# Editing an antibody against a high-potential iron-sulfur protein

The binder covers a surface made mostly of loops on a high-potential iron-sulfur protein from Burkholderiales. Its heavy chain lies over a largely nonpolar patch, while its light chain meets a more polar region around a short helix. All structures and binding changes described here come from computation, and none has been checked by experiment.

Target sequence: MENKRRIVIKALSAAGAVSAVGLSPAARAQTTQKVDPKDPQATSLGYVDDTKQADKKRFPKHEPAQMCSNCQFYQTASEKNKIAPCTIFANKGVAAGGWCSAWAKKAG

Starting antibody Fv: VH: QVQLVQSGAEVKKPGSSVKVSCKASGYTYTKYIISWVRQAPGQGLEYLGYILPASEFTNYNDKFKGRVTITADKSTSTAYMELSSLRSEDTAVYYCARLLPSGLGNGADVWGQGTMVTVSS VL: DVVMTQSPLSLPVTLGQPASISCRSSQSLVSSDGDNYLYWFQQRPGQSPRRLIYKASNRDSGVPDRFSGSGSGTDFTLKISRVEAEDVGVYYCMQFFNLPLTFGQGTKLEIK

Predicted complex (target, then binder):
């Protein structure tokens, strides 16, 4: 009946994800919703899609070699198109070359 | 079975430091942050800071002007909060609480029992 | 810092009657995912805070269904449909939208 917005099936790139809408979806594709770097929660942790763009003034312990792909919280086995779920962001997708201040070196 | 158990009450003199421990059990310690919140007698709740034990990343409330230091020991699943240069205004119950770092999860779902710190001459 | 304002600060209630507590934030707590990063806690006399409601409207496990949360953006409400003696205590709202975490002043619920 009404013009309801469906959850986006998948529109994924390192630079931009399309967010789910709050309406009832009729069907669901299994996609990893990308973290929006402009959300305050992502901003508070300093998340960037490219580690070279990290704010070193706010986060002086950042090093360019630190990135999501070598982070403990990055779920490498679920990576698709250089995006994988991150437990810090409630399994929302992060860019493999990205970074945030919760970065922890992957064991082994 | 998730528990946060804190160290016992302390009485301190102004100018000294106090270090409160918070031992976690019943969950994967490295997946959550441990935050610290205090409550002065008859007053509300006030955030001090948090630590993510996996990376040792910390966030501090600037109100405390660097007097707060939060650390973690992954081998014992224990976080510590140290408050230095104590004043009588620091008399409070100090709580640790478990939560996710981004606020995207279920924030502050488990609290320790509290540690009374009394600062008096 | 995000300022959280609760009202009333004192709430005397007759047993079995409803209670309602308001919480207002100085800025919107809704993120792009549509969730509101607003949380409600109960602190019974002499006890640690206990979470009741997370993300504005989700009741925590083990919390009686007489507790409900509602609201979005800057205005939030905690309701108790029928107050029981065990509900005595102080209720706090908290935001985890931005750091530092900030709390409302608390609402002391008493049986009159």
């Amino acid at each position: 009946m009404e013009n309801k917005r469906r959850i986006v099936i998948k529109a994924l790139s390192a630079a931009g994800a399309v967010s789910a809408v709050g309406l009832s979806p009729a069907a669901r594709a299994q996609t990893t919703q990308k973290v929006d770097p402009k959300d305050p929660q992502a901003t508070s942790l300093g998340y960037v899609d490219d580690t070279k763009q990290a704010d070193k003034k706010r986060f002086p312990k950042h090093e360019p070699a630190q990135m999501c792909s070598n982070c403990q919280f990055y779920q490498t086995a679920s990576e698709k198109n250089k995006i994988a779920p991150c437990t810090i962001f409630a399994n929302k997708g992060v860019a493999a070359g990205g970074w945030c201040s919760a970065w922890a070196k992957k064991a082994g | 079975q998730v528990q946060l158990v804190q160290s016992g009450a302390e009485v301190k003199k102004p100018g000294s430091s106090v270090k409160v421990s918070c031992k976690a059990s019943g969950y994967t310690y490295t997946k959550y942050i441990i935050s610290w919140v205090r409550q002065a007698p008859g007053q509300g709740l006030e955030y001090l800071g948090y630590i993510l034990p996996a990376s040792e990343f910390t966030n501090y409330n600037d109100k405390f002007k660097g007097r707060v230091t939060i650390t973690a020991d992954k081998s014992t699943s224990t976080a510590y909060m140290e408050l230095s240069s104590l004043r009588s205004e620091d008399t409070a119950v100090y709580y640790c609480a478990r939560l996710l770092p981004s606020g995207l999860g279920n924030g502050a779902d488990v609290w320790g029992q509290g540690t009374m710190v009394t600062v008096s001459s | 810092d995000v300022v959280m304002t609760q009202s009333p600060l004192s709430l005397p209630v007759t047993l079995g009657q409803p209670a309602s507590i308001s919480c207002r934030s100085s800025q919107s707590l809704v993120s792009s995912d549509g969730d509101n990063y607003l949380y409600w806690f109960q602190q019974r006399p002499g006890q640690s805070p206990r979470r009741l409601i997370y993300k504005a409207s989700n009741r925590d496990s083990g919390v009686p269904d007489r507790f409900s949360g509602s609201g979005s953006g800057t205005d939030f409400t905690l309701k108790i449909s029928r107050v029981e003696a065990e509900d005595v205590g102080v209720y706090y709202c908290m935001q985890f939208f931005n750091l530092p975490l900030t709390f409302g002043q608390g609402t002391k619920l008493e049986i009159k």

Residues marked heavy or light belong to the binder, and numbering runs sequentially along each chain. Each round edits the parent, meaning the best design so far.

## Round 1: heavy Ala54→Asp + heavy Ser55→Trp + light Ser32→His

Heavy Ala54 rests on target Phe73, heavy Ser55 touches target Ala102, and light Ser32 hydrogen-bonds to target Asp39. Imagine the parent with these three edits: how would its affinity compare?

Predicted affinity is far lower, and the variant cannot be placed reliably. A charge beside an aromatic ring, added bulk or lost hydrogen bonding could each be responsible.

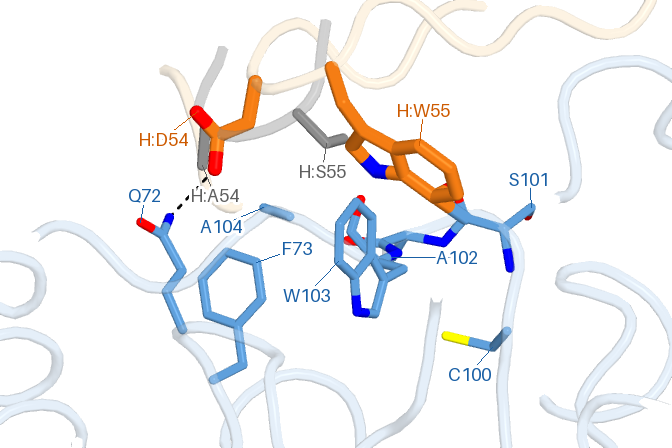
Heavy Ser55→Trp and Ala54→Asp near target Phe73 and Ala102, with old side chains gray, new ones orange and target residues blue. Dashes in these pictures mark polar contacts in a single prediction; the text follows the consensus of the predictions, so the two can differ.

## Round 2: heavy Ser55→Tyr + heavy Pro101→Phe + light Asp33→Glu

Heavy Ser55 meets target Ala102, heavy Pro101 lies against target Ile88, and light Asp33 forms a salt bridge with target Lys92. Which binds more strongly, variant or parent?

The parent does, by a wide predicted margin. No dependable binding arrangement emerges. Every edit enlarges a side chain, so crowding is plausible, but none can be singled out.

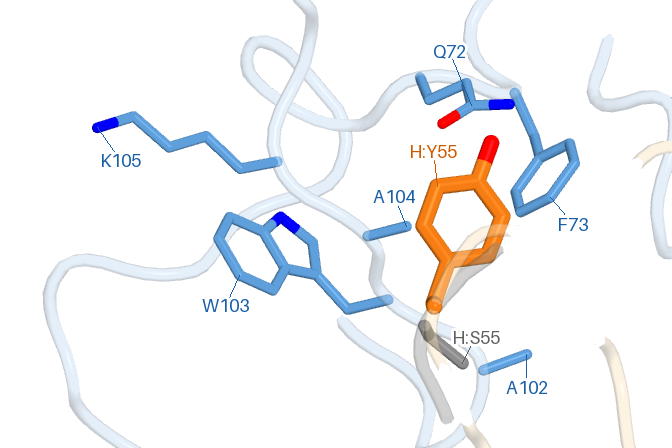
Heavy Ser55→Tyr, laid onto the parent's pose, near target Phe73, Ala102 and Trp103.

## Round 3: heavy Phe57→Val + heavy Ser102→Glu + light Phe96→Tyr

Heavy Phe57 contacts target Phe59 and Ser101. Heavy Ser102 hydrogen-bonds to the target's Ile88 backbone and touches its Phe89, while light Phe96 grazes target Gln41. Do these edits reduce affinity?

No, they raise predicted affinity, and this variant becomes the parent. Heavy Val57 meets target Ser101 and Ala102, heavy Glu102 rests on target Ala90, and light Tyr96 still grazes target Gln41.

The binder also shifts. Heavy Ser55 gains a hydrogen bond to the target's Ala102 backbone, light Asn98 reaches target Pro40, and light Ser32 loses its backbone bond to target Asp39. The new seating may explain the gain, though no single edit can take credit.

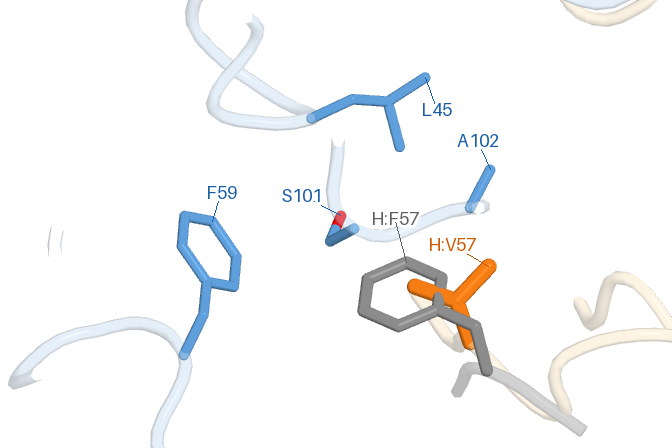
Heavy Phe57→Val among target Leu45, Phe59, Ser101 and Ala102.

## Round 4: heavy Leu52→Met

Heavy Leu52, in CDR-H2, nestles against target Phe73 and Ala102. Is the methionine variant a tighter or a looser binder than the parent?

Looser, by prediction, and its position on the target is uncertain. Both side chains are nonpolar, so leucine's branched shape may fit better than methionine's longer, more flexible chain.

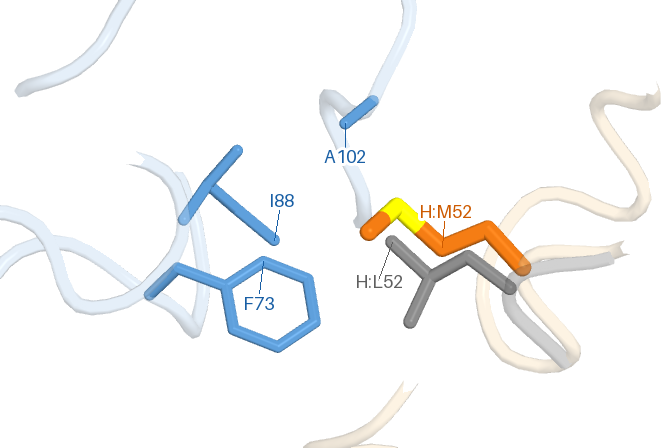
Heavy Leu52→Met, laid onto the parent's pose, beside target Phe73, Ile88 and Ala102.

## Round 5: heavy Ser55→Leu

Heavy Ser55, also in CDR-H2, touches target Ala102 and hydrogen-bonds to its backbone. What is your verdict on leucine: a help, a hindrance or neither?

A predicted hindrance, with no trustworthy complex to inspect. Leucine has no hydroxyl to make that bond, and it may be too large for a spot so near the target's main chain.

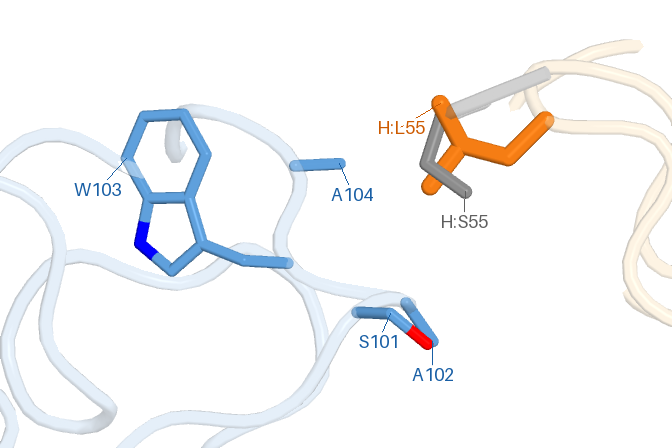
Heavy Ser55→Leu beside target Ser101, Ala102 and Trp103.

## Round 6: heavy Tyr50→Phe

Heavy Tyr50, at the start of CDR-H2, only brushes target Leu45. What does removing its hydroxyl do to affinity?

It sharply lowers computed affinity and leaves the binding geometry unresolved. The faint contact does not explain so large a loss. The hydroxyl might help organize the binder's own loops.

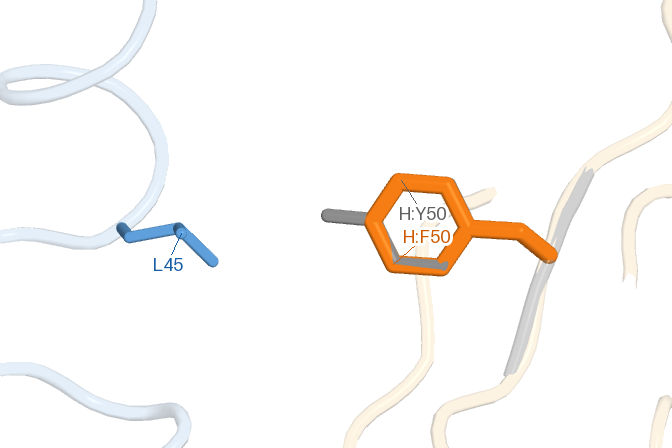
Heavy Tyr50→Phe, laid onto the parent's pose, near target Leu45.

## Round 7: light Ser31→Asn

Light Ser31, in CDR-L1, lies just within reach of target Asp39 and Lys92. Imagine a binder differing only by asparagine here: how would its affinity compare?

Predicted affinity is much higher, and the edit is carried forward. Light Asn31 keeps those glancing contacts and also skims target Pro40 and Gln41. Its longer amide may complement this polar surface better, although such faint contacts hardly account for the size of the gain.

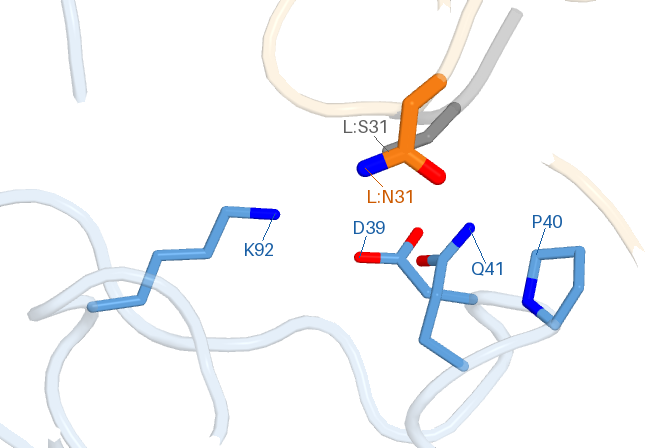
Light Ser31→Asn facing target Asp39, Pro40, Gln41 and Lys92.

## Round 8: heavy Ser55→Thr + heavy Val57→Leu + heavy Leu104→His

Heavy Ser55 bonds to the target's Ala102 backbone, heavy Val57 contacts target Leu45, Ser101 and Ala102, and heavy Leu104 covers target Ala90. Rank variant and parent: which binds more strongly?

The parent is predicted to be far stronger, and the variant finds no convincing placement. Threonine keeps a hydroxyl, but its extra methyl could crowd the target's backbone. Either accompanying edit could also cause the loss.

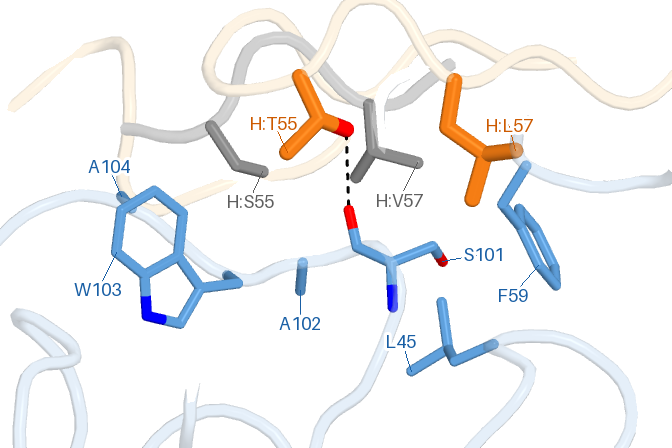
Heavy Val57→Leu and Ser55→Thr near target Leu45, Ser101 and Ala102.

## Round 9: light Asn31→Tyr + light Ser32→Glu + light Leu99→Thr

Light Asn31 skims target Asp39, Pro40, Gln41 and Lys92. Light Ser32 hydrogen-bonds to target Asp39, and light Leu99 brushes target Ser44. Do these edits reduce affinity?

Yes, modelled affinity falls steeply. Light Tyr31 bonds to target Asp39 and leans on target Lys92. Light Glu32 bonds to target Gln33 but sits near the target's acidic Asp36 and Asp39, while light Thr99 makes no lasting contact.

As the binder shifts, the heavy Thr30 backbone gains a bond to target Gln72, and light Asp33 loses its salt bridge to target Lys92. Charge repulsion and the broken bridge probably outweigh the new hydrogen bonds.

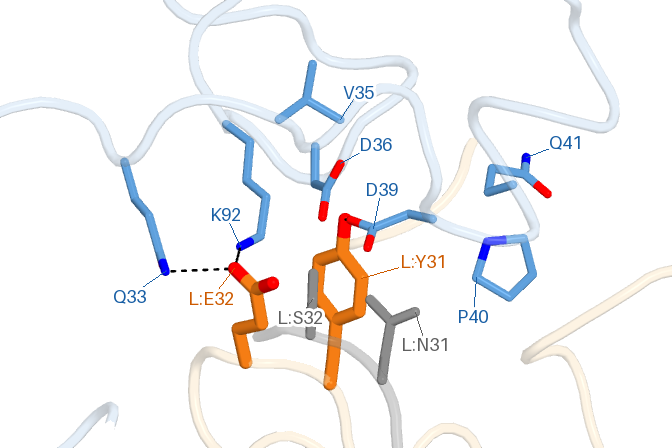
Light Ser32→Glu and Asn31→Tyr near target Gln33, Asp36, Asp39 and Lys92.

## Round 10: heavy Ile33→Phe

Heavy Ile33, in CDR-H1, has no consistent contact with the target. Does phenylalanine make a tighter or a looser binder?

Tighter, in the prediction, and this variant becomes the parent. Heavy Phe33 reaches target Ile88, and light Tyr37 settles against target Gln41. The larger ring likely spans a gap to nonpolar surface that isoleucine cannot cover.

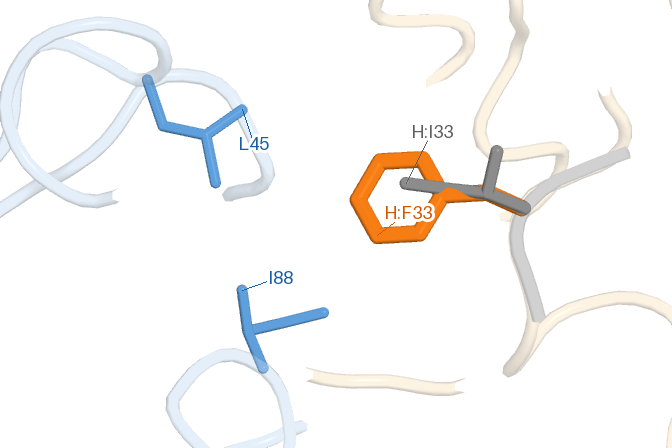
Heavy Ile33→Phe with target Leu45 and Ile88.

## Round 11: light Asn31→Gly

Light Asn31 still makes only glancing contact with target Asp39, Pro40, Gln41 and Lys92. Is removing its side chain a help, a hindrance or neither?

A hindrance to predicted binding. Light Gly31 has no stable contact, and the binder shifts. Target Gln41 loses both its contact with light Tyr37 and its hydrogen bond to the light Phe97 backbone. Asparagine may therefore help seat its neighbors in a way that flexible glycine cannot.

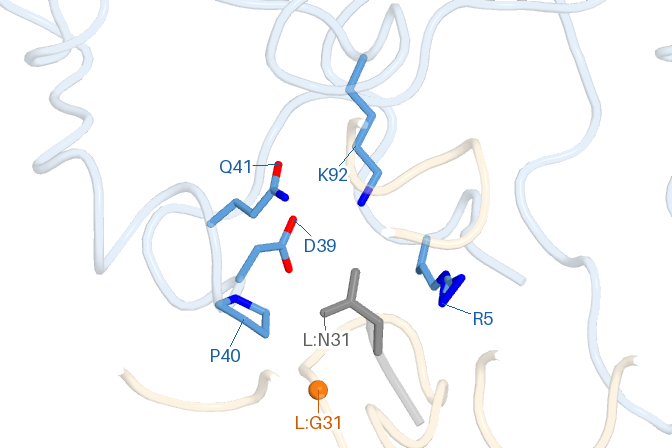
Light Asn31→Gly near target Asp39, Pro40, Gln41 and Lys92.

## Round 12: light Tyr37→His

Light Tyr37, in CDR-L1, lies against target Gln41. What does histidine do to affinity?

Nothing meaningful: computed affinity holds steady, and the parent stays. Light His37 only grazes target Gln41, but light Asn31 gains a hydrogen bond to that residue, perhaps offsetting the reduced packing.

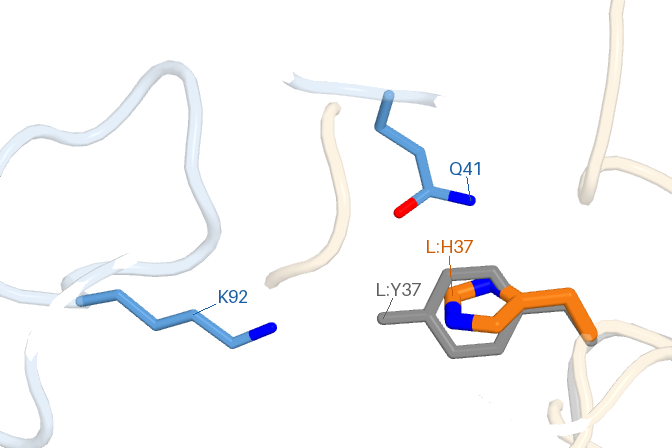
Light Tyr37→His beside target Gln41 and Lys92.

## Round 13: heavy Glu102→Gly

Heavy Glu102, in CDR-H3, rests on target Ala90. Picture the parent with glycine here: how would affinity compare?

Predicted affinity is comparable, so the edit is not kept. In a shifted pose, heavy Gly102 bonds backbone to backbone with target Thr87 and Ile88, while light Phe97 loses its bond to target Gln41. These changes may cancel, and the glutamate's charge appears dispensable.

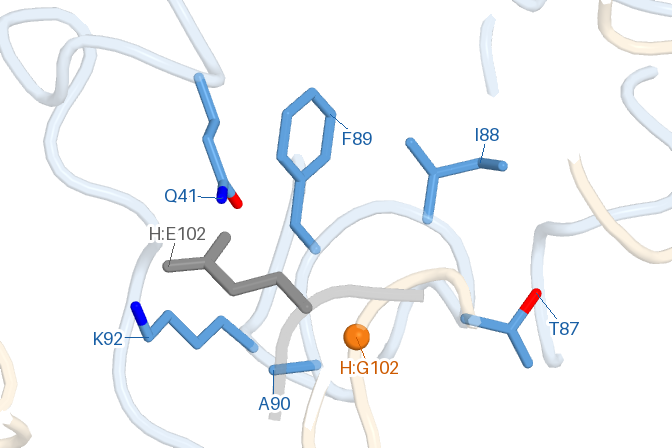
Heavy Glu102→Gly beside target Thr87, Ile88 and Ala90.

## Round 14: heavy Leu52→His + heavy Pro101→Lys + light Val30→Ile

Heavy Leu52 contacts target Phe73 and Ala102, whereas neither heavy Pro101 nor light Val30 steadily touches the target in this parent. Which ranks as the stronger binder, variant or parent?

The parent, by a large computed margin. The variant's contacts cannot be assigned reliably. Polar histidine may suit the nonpolar patch poorly, and replacing proline with lysine may unsettle CDR-H3, but these effects cannot be separated.

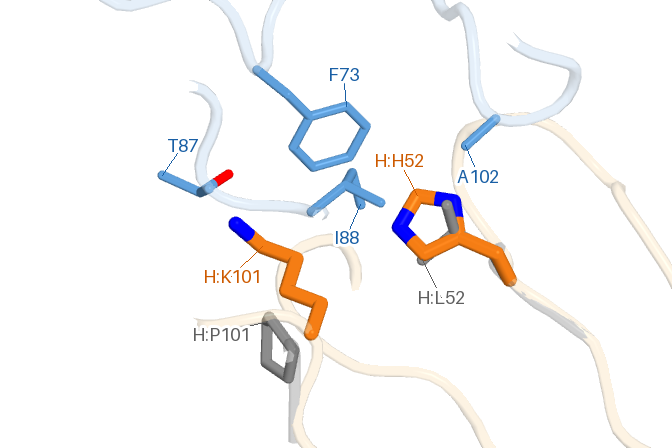
Heavy Leu52→His and Pro101→Lys, laid onto the parent's pose, near target Phe73, Ile88 and Ala102.

## Round 15: heavy Ser55→Val

Heavy Ser55 sits against target Ala102, hydrogen-bonded to its backbone. Does valine reduce affinity?

Yes, predicted affinity drops greatly. Heavy Val55 touches target Phe73 and Ala102, but the hydrogen bond is gone and the binder adopts a different pose. Together with the earlier replacements, this suggests that the site favors both serine's small size and its hydroxyl.

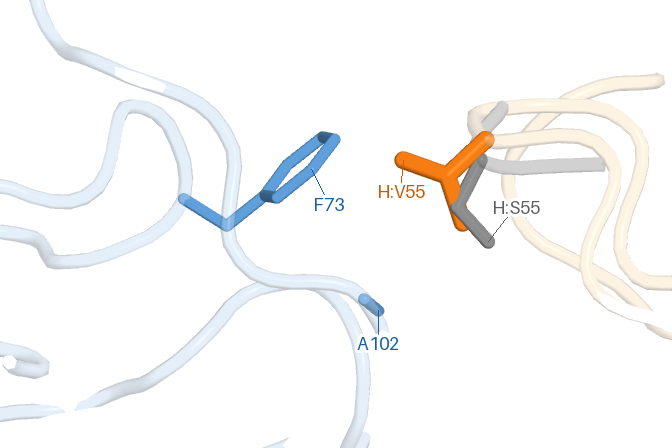
Heavy Ser55→Val near target Phe73 and Ala102, with the parent laid onto the new pose.

## Round 16: heavy Glu102→Phe

Heavy Glu102 leans on target Ala90. Is the phenylalanine variant tighter or looser than the parent?

Neither: modelled affinity is about the same, and the parent stays. Heavy Phe102 contacts target Gln41, Leu45 and Phe89 and bonds backbone to backbone with target Ile88. Heavy Leu104 also meets target Ala90, and light Asn31 bonds to target Gln41. Why these added contacts bring no gain is unclear.

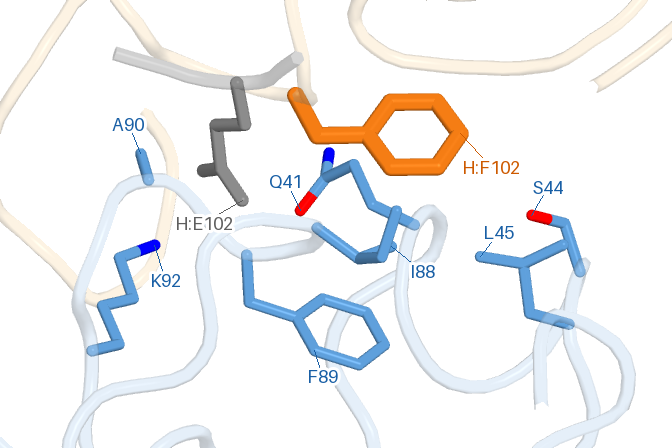
Heavy Glu102→Phe among target Gln41, Leu45, Ile88, Phe89 and Ala90.

## The resulting design

The best design is the one from round 10, predicted to bind far better than the start. It carries heavy Ile33→Phe + heavy Phe57→Val + heavy Ser102→Glu + light Ser31→Asn + light Phe96→Tyr.

Final sequence: VH: QVQLVQSGAEVKKPGSSVKVSCKASGYTYTKYFISWVRQAPGQGLEYLGYILPASEVTNYNDKFKGRVTITADKSTSTAYMELSSLRSEDTAVYYCARLLPEGLGNGADVWGQGTMVTVSS VL: DVVMTQSPLSLPVTLGQPASISCRSSQSLVNSDGDNYLYWFQQRPGQSPRRLIYKASNRDSGVPDRFSGSGSGTDFTLKISRVEAEDVGVYYCMQYFNLPLTFGQGTKLEIK

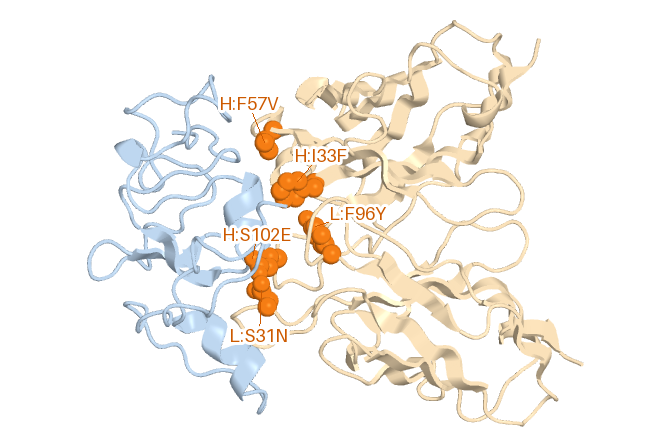
The whole final complex, with the target pale blue, the binder pale orange and side chains that differ from the start as orange spheres.

## What this target wants from a binder

On the heavy chain, the predictions favor closely fitted nonpolar side chains: Phe33 against target Ile88, Leu52 and Ala54 against target Phe73, and Val57 beside target Ser101 and Ala102. Heavy positions 54 and 57 are tested only in combinations, so their preferences are less certain. Heavy Ser55 supplies a small hydrogen-bonding side chain next to the target's backbone, and heavy Tyr50 is favored with its hydroxyl intact.

On the light chain, they favor a polar CDR-L1, with Asn31 near target Gln41, Ser32 bonded to target Asp39, and Asp33 paired with target Lys92. Light Phe97 and Asn98 cover target Pro40, and the light Phe97 backbone bonds to target Gln41. There is latitude at light position 37, where tyrosine and histidine fare alike, and at heavy position 102, which accepts glutamate, glycine or phenylalanine.

The predictions argue against enlarging heavy Ser55, replacing heavy Leu52 or stripping light Asn31 to glycine. More tentatively, they disfavor negative charge near target Asp36 and Asp39, and new contacts that come at the cost of the salt bridge to target Lys92.